Biochemist: How does the starting nanobody sit on its target, a DUF3219 domain-containing protein from Marinococcus?

Target: MIYIDSRAFQEETLRRYDRTEEGKQLVEFTFLVTHEEYHDVTVLLYENDFNVQVGESEPFQAEILQYSTDTVNLYEPGSRSRYTLALIEKLTEEPQLFG

Starting nanobody: QVQLVESGGGLVQPGGSLRLSCAASGSDFSFYAHGWYRQAPGKQRELVAHIDSGGYPYYADSVKGRFTISRDNAKNTVYLQMNSLKPEDTAVYYCNEMPPFHGGYTVRVRPGFTSWGQGTQVTVSS

Structural biologist: Its CDR2 rests against the target's helical Y38 and H39 and loop residue Y75. CDR3 covers target Y46 and pairs, backbone to backbone, with the stretch from L65 to D70. Numbering is sequential along each chain, not by an antibody scheme. Structures and binding effects alike are computed by a model, not measured.

Biochemist: The first round changes the binder's CDR3: F to M at position 101 and Y to V at position 105. F101 packs against target L45, Y46, Y67 and Y83, while Y105 grazes Y67 to T69. What is your estimate?

Structural biologist: Predicted binding improves greatly, so this becomes the parent, the design to beat. M101 also reaches target T42, and V105 makes backbone hydrogen bonds with T69. Flexible methionine and strand-favoring valine may seat the loop better, though their contributions can't be separated.

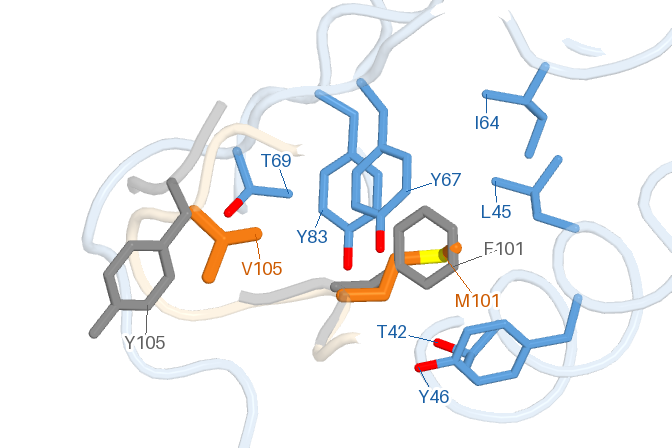
F to M at position 101 and Y to V at position 105 near target Y46, Y67 and T69, with old side chains gray, new ones orange and target residues blue. The close-ups each come from a single predicted structure, whose polar contacts are dashed; the text follows the consensus of the predictions, so the two can differ.

Biochemist: Next come P to G at position 100 and V to R at position 105. Their backbones bond to target Y67 and T69, respectively. How does this stack up?

Structural biologist: Far behind the parent in the prediction, with no reliable pose to interpret. Glycine may loosen the loop, or arginine may fit poorly.

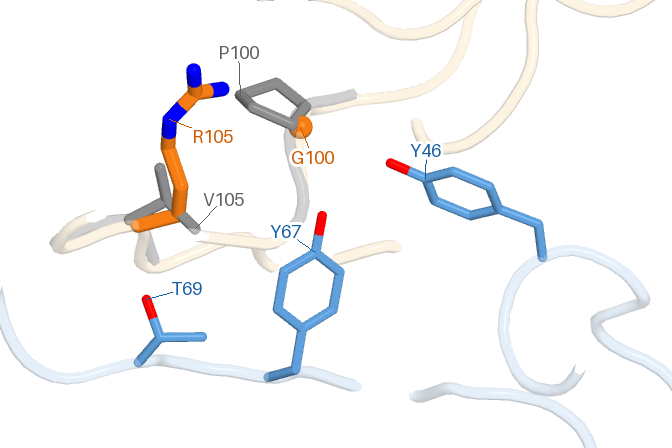
P to G at position 100 and V to R at position 105, with target Y46, Y67 and T69.

Biochemist: Binder H102 lies against target Y38, N73, L74 and Y75. Does H to M at position 102 strengthen binding?

Structural biologist: No, predicted binding matches the parent, which stays. Methionine touches the same residues, suggesting that histidine's polar ring is dispensable, though some CDR2 contacts slip.

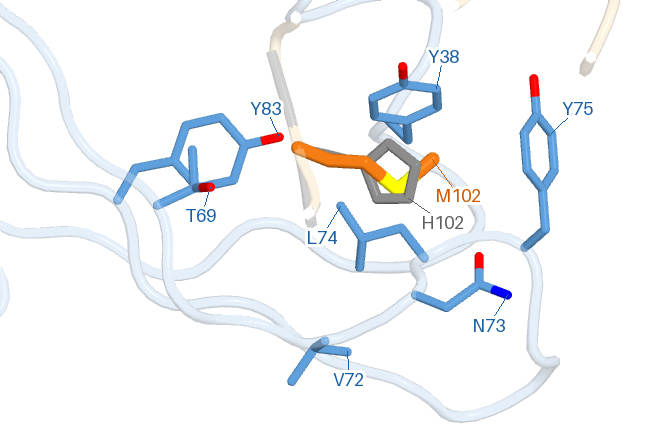
H to M at position 102, with target Y38, N73, L74 and Y75.

Biochemist: Take Y to W at position 56 with P to W at position 99. Y56 packs against target H39 and Y75, and P99's backbone bonds to Y46. Upgrade or downgrade?

Structural biologist: A predicted downgrade. W56 adds target H35, Y38 and L74 and hydrogen-bonds to H39, while W99 keeps the backbone bond. But binder G103 loses its bond to target T69, so removing the proline may disturb CDR3.

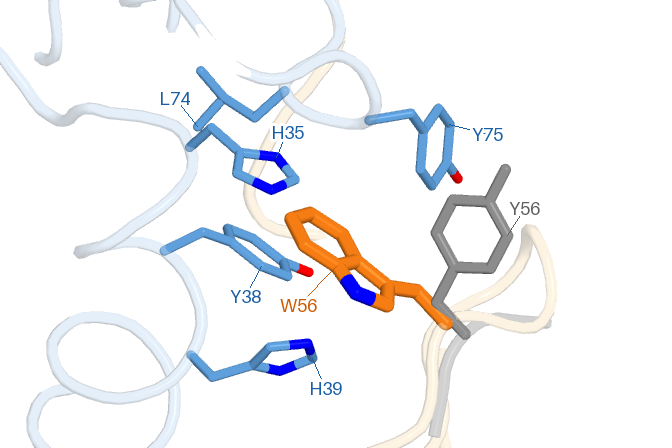
Y to W at position 56, with target H35, Y38, H39, L74 and Y75.

Biochemist: Do Y to P at position 56 and V to H at position 105 damage the interface? Y56 rests on target H39 and Y75, and V105 touches Y67 and bonds to T69.

Structural biologist: Yes, binding is expected to suffer badly. P56 touches only Y75, and binder G54 loses its bond there. H105 keeps the T69 bonds but leaves Y67. Both shed packing, so either could be responsible.

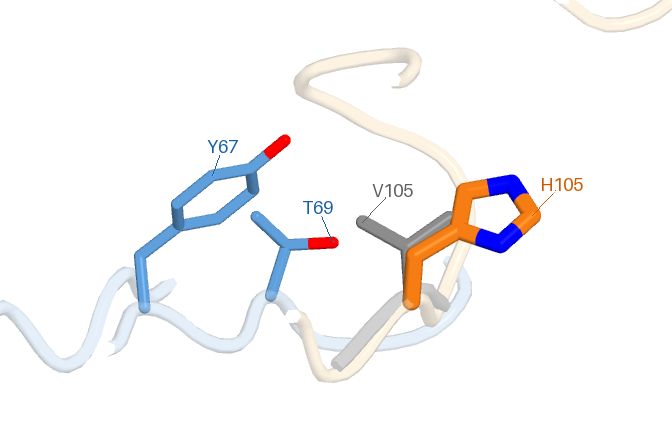
V to H at position 105, with target Y67 and T69.

Biochemist: Now Y to W at position 56 is paired with H to M at position 102. Both old residues touch target Y75, with Y56 also on H39 and H102 on Y38, N73 and L74. Is binding left intact?

Structural biologist: Yes, and it is predicted to improve, making this the parent. W56 spreads across target H35, Y38, H39, L74 and Y75, while M102 keeps histidine's partners. Since methionine alone made little difference, the broader ring probably supplies the gain.

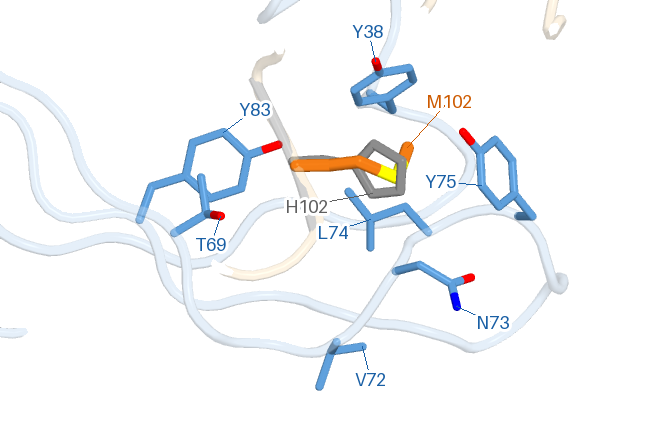
H to M at position 102, with target Y38, L74 and Y75.

Biochemist: Binder S53 has no lasting target contact. What do you expect from S to N at position 53?

Structural biologist: It likely maintains binding, and the parent stays. Asparagine only brushes target Y75, apparently too lightly to matter.

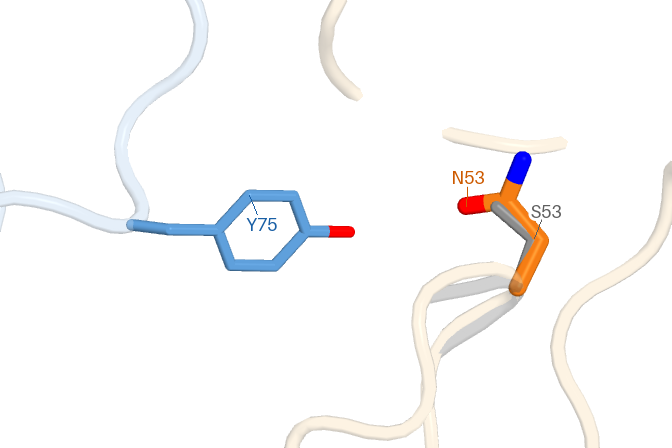
S to N at position 53, with target Y75.

Biochemist: Binder V105 now holds target T69 through its backbone. How does V to G at position 105 compare?

Structural biologist: It falls behind in predicted binding. The backbone pairing survives, but another bond to T69 goes. Valine's branched side chain probably steadies an extended backbone that glycine leaves floppy.

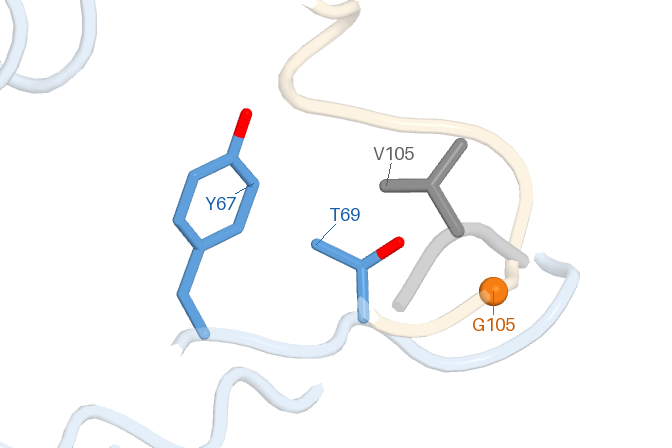
V to G at position 105, with target Y67 and T69.

Biochemist: Binder W56 spans target H35, Y38, H39, L74 and Y75. Does W to T at position 56 bring stronger binding?

Structural biologist: No, modelled binding weakens sharply. Threonine reaches only H39 and Y75, and binder D52 and P57 lose hydrogen bonds to target Y38 and H39. It seems too small for this broad patch.

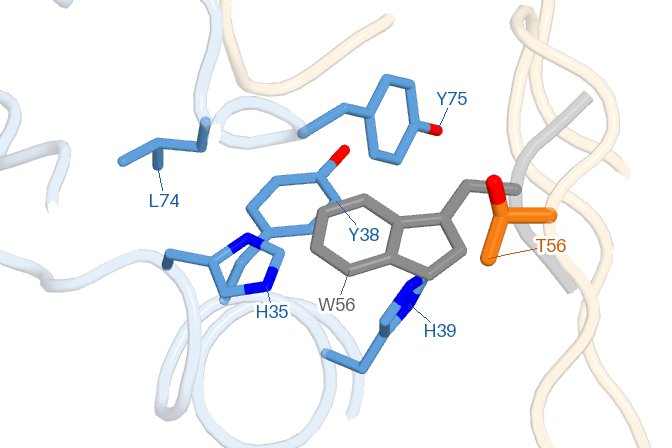
W to T at position 56, with target H35, Y38, H39, L74 and Y75.

Biochemist: Binder T114 just skims target Y46. Is T to I at position 114 an upgrade or a downgrade?

Structural biologist: A predicted upgrade, and the new parent. Isoleucine packs against Y46, probably because replacing a hydroxyl with more hydrocarbon suits the aromatic ring.

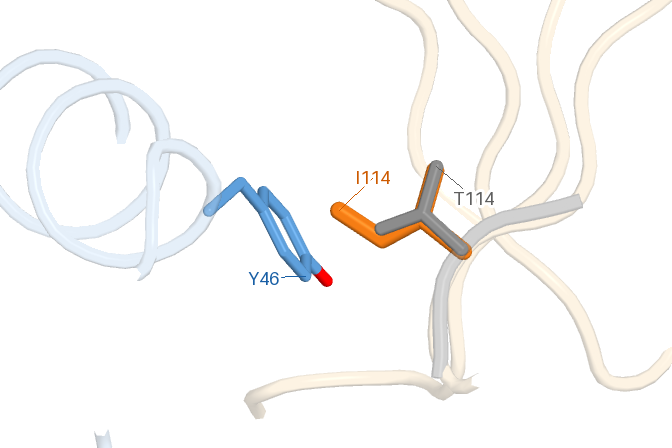
T to I at position 114, with target Y46.

Biochemist: Consider M to D at position 101 with G to R at position 104. M101 nestles among target T42, L45, Y46, Y67 and Y83, and G104's backbone bonds to T69 and D70. Is the interface harmed?

Structural biologist: Yes, predicted binding suffers severely, and no trustworthy pose emerges. Burying aspartate's charge in a largely hydrophobic pocket is a plausible cause, but arginine could also strain the loop.

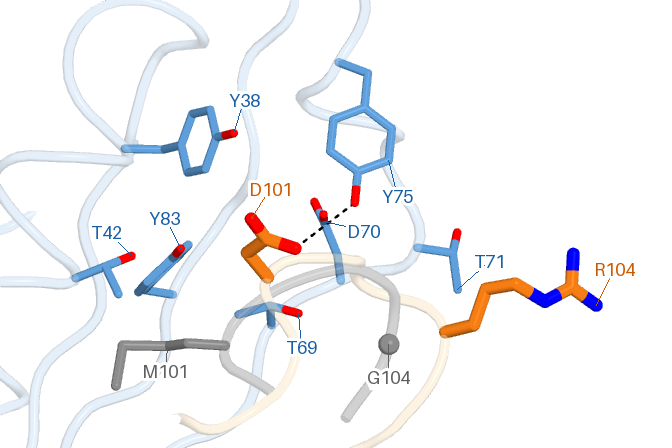
M to D at position 101 and G to R at position 104, with target T42, T69, D70 and Y83.

Biochemist: Does V to I at position 105, where the binder's backbone pairs with target T69, leave binding intact?

Structural biologist: Yes, essentially untouched in the prediction, so valine stays. Isoleucine keeps the same bonds, consistent with branching near the backbone mattering more than an extra carbon.

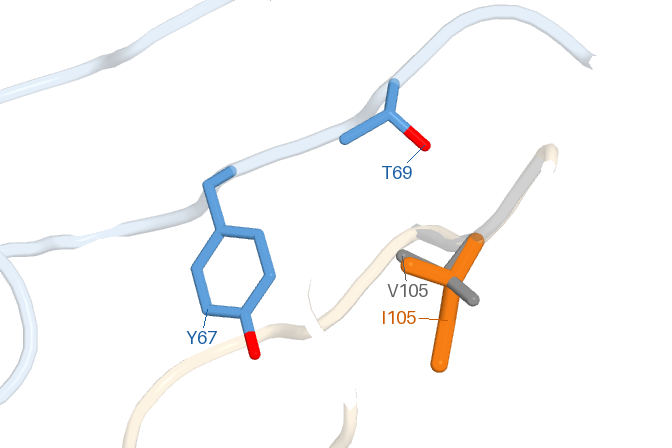
V to I at position 105, with target Y67 and T69.

Biochemist: What is your estimate for W to Y at position 56, restoring the original residue where tryptophan covers target H35, Y38, H39, L74 and Y75?

Structural biologist: It likely impairs binding. Tyrosine retains only Y75, and binder P57 loses its bond to target H39. This isolates tryptophan's benefit, probably its larger surface, and further implicates the proline replacement in the earlier double-tryptophan variant.

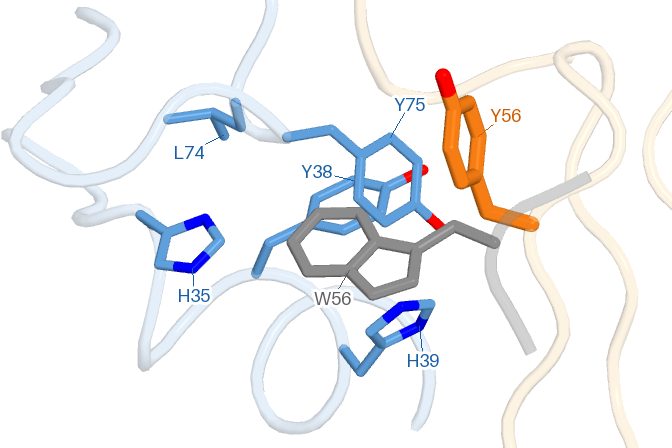
W to Y at position 56, with target H35, Y38, H39, L74 and Y75.

Biochemist: How about W to L at position 56, on that same patch, with P to H at position 57, whose backbone bonds to target H39?

Structural biologist: Far behind the parent, the model predicts. Leucine touches only H39 and Y75, and binder H57 merely grazes H39 without the bond. Reduced coverage and lost proline rigidity may both contribute.

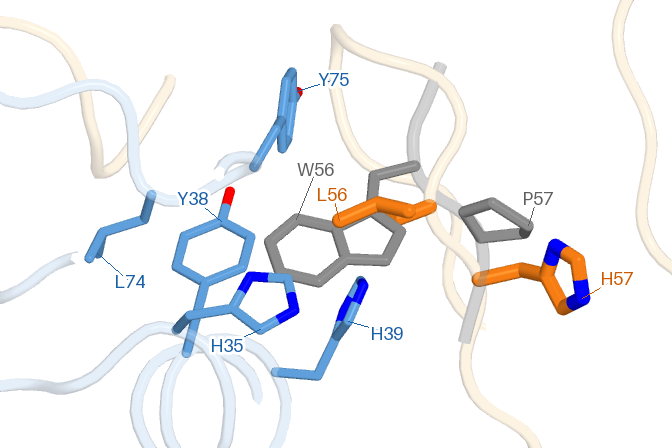
W to L at position 56 and P to H at position 57, with target Y38, H39 and Y75.

Biochemist: Binder F113 and I114 both lean on target Y46, and F113 also on Y67. Do F to V at position 113 and I to V at position 114 strengthen binding?

Structural biologist: No, computed binding is about level, and the parent stays. Both valines pack instead against F98 near the target's C-terminus, which may offset the lost tyrosine contacts.

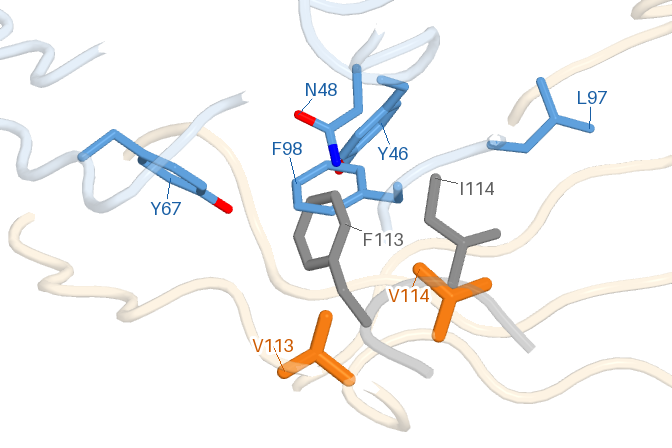
F to V at position 113 and I to V at position 114, with target Y46, Y67 and F98.

Biochemist: Then D to L at position 52 comes with G to D at position 104. D52 hydrogen-bonds to target Y38 and Y75, and G104 to T69 and D70. Upgrade or downgrade?

Structural biologist: A large predicted downgrade. Leucine packs against Y38 and H39 but cannot make aspartate's bonds, and binder W56 loses much of its patch. D104 keeps its backbone bonds and touches target T71. A new salt bridge from binder R45 to target E47 doesn't compensate. I suspect the lost D52 bonds, though an acid near target D70 could also hurt.

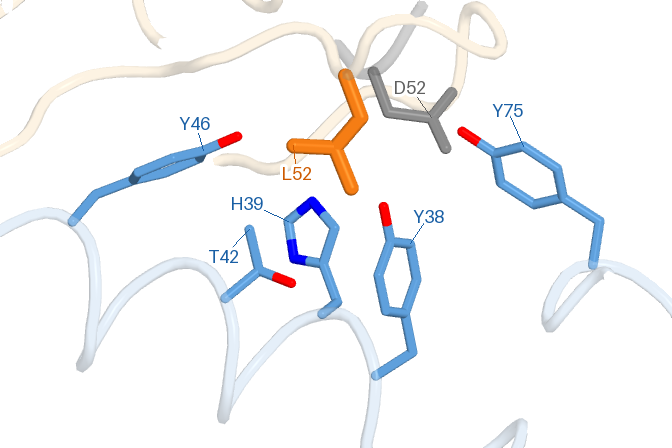
D to L at position 52, with target Y38, H39 and Y75.

Biochemist: Do P to A at position 100 and M to A at position 101 damage the interface? P100's backbone bonds to target Y67, and M101 fills the pocket beside it.

Structural biologist: Yes, predicted binding drops steeply. Both alanines keep their backbone bonds, but A101 packs against only target T42. The emptied pocket is a likely cause, perhaps along with a looser loop.

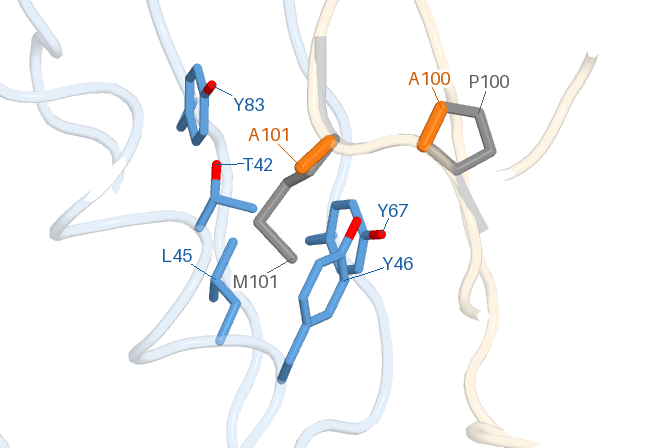
P to A at position 100 and M to A at position 101, with target T42, L45, Y46, Y67 and Y83.

Biochemist: Which design comes out best overall?

Structural biologist: The one carrying W56, M101, M102, V105 and I114. It has a confidently modelled interface and is predicted to bind far better than the start.

Final nanobody: QVQLVESGGGLVQPGGSLRLSCAASGSDFSFYAHGWYRQAPGKQRELVAHIDSGGWPYYADSVKGRFTISRDNAKNTVYLQMNSLKPEDTAVYYCNEMPPMMGGVTVRVRPGFISWGQGTQVTVSS

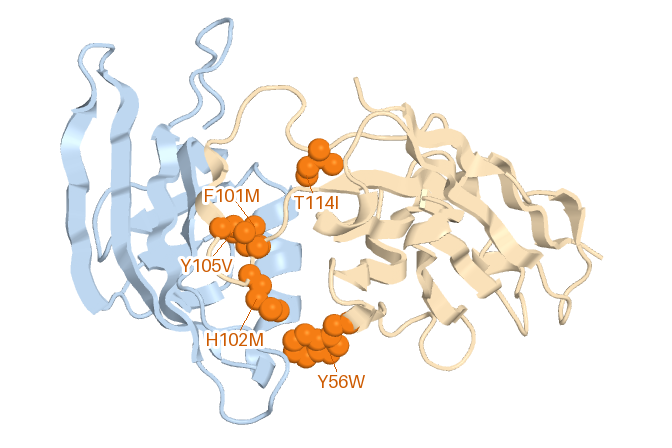
The whole final complex, with the target pale blue, the binder pale orange and side chains that differ from the start as orange spheres.

Biochemist: So what does this target want from a binder?

Structural biologist: The predictions favor broad hydrophobic packing supported by hydrogen bonds. In CDR2, that means tryptophan at 56 across the target's Y38, H39 and Y75 patch, with D52 bonding to those tyrosines. In CDR3, they favor methionine at 101 in the pocket lined by target L45, Y46, Y67 and Y83, and valine or isoleucine at 105, where the backbone pairs with target T69. Isoleucine at 114 beats threonine beside target Y46, although valines at both 113 and 114 do about as well. Positions 53 and 102 tolerate the alternatives tried.

The predictions argue against smaller residues at 56 and glycine at 105. It also looks prudent to avoid shrinking or charging 101, charging 104, or replacing D52 or the prolines at 57, 99 and 100, though that evidence comes only from paired changes.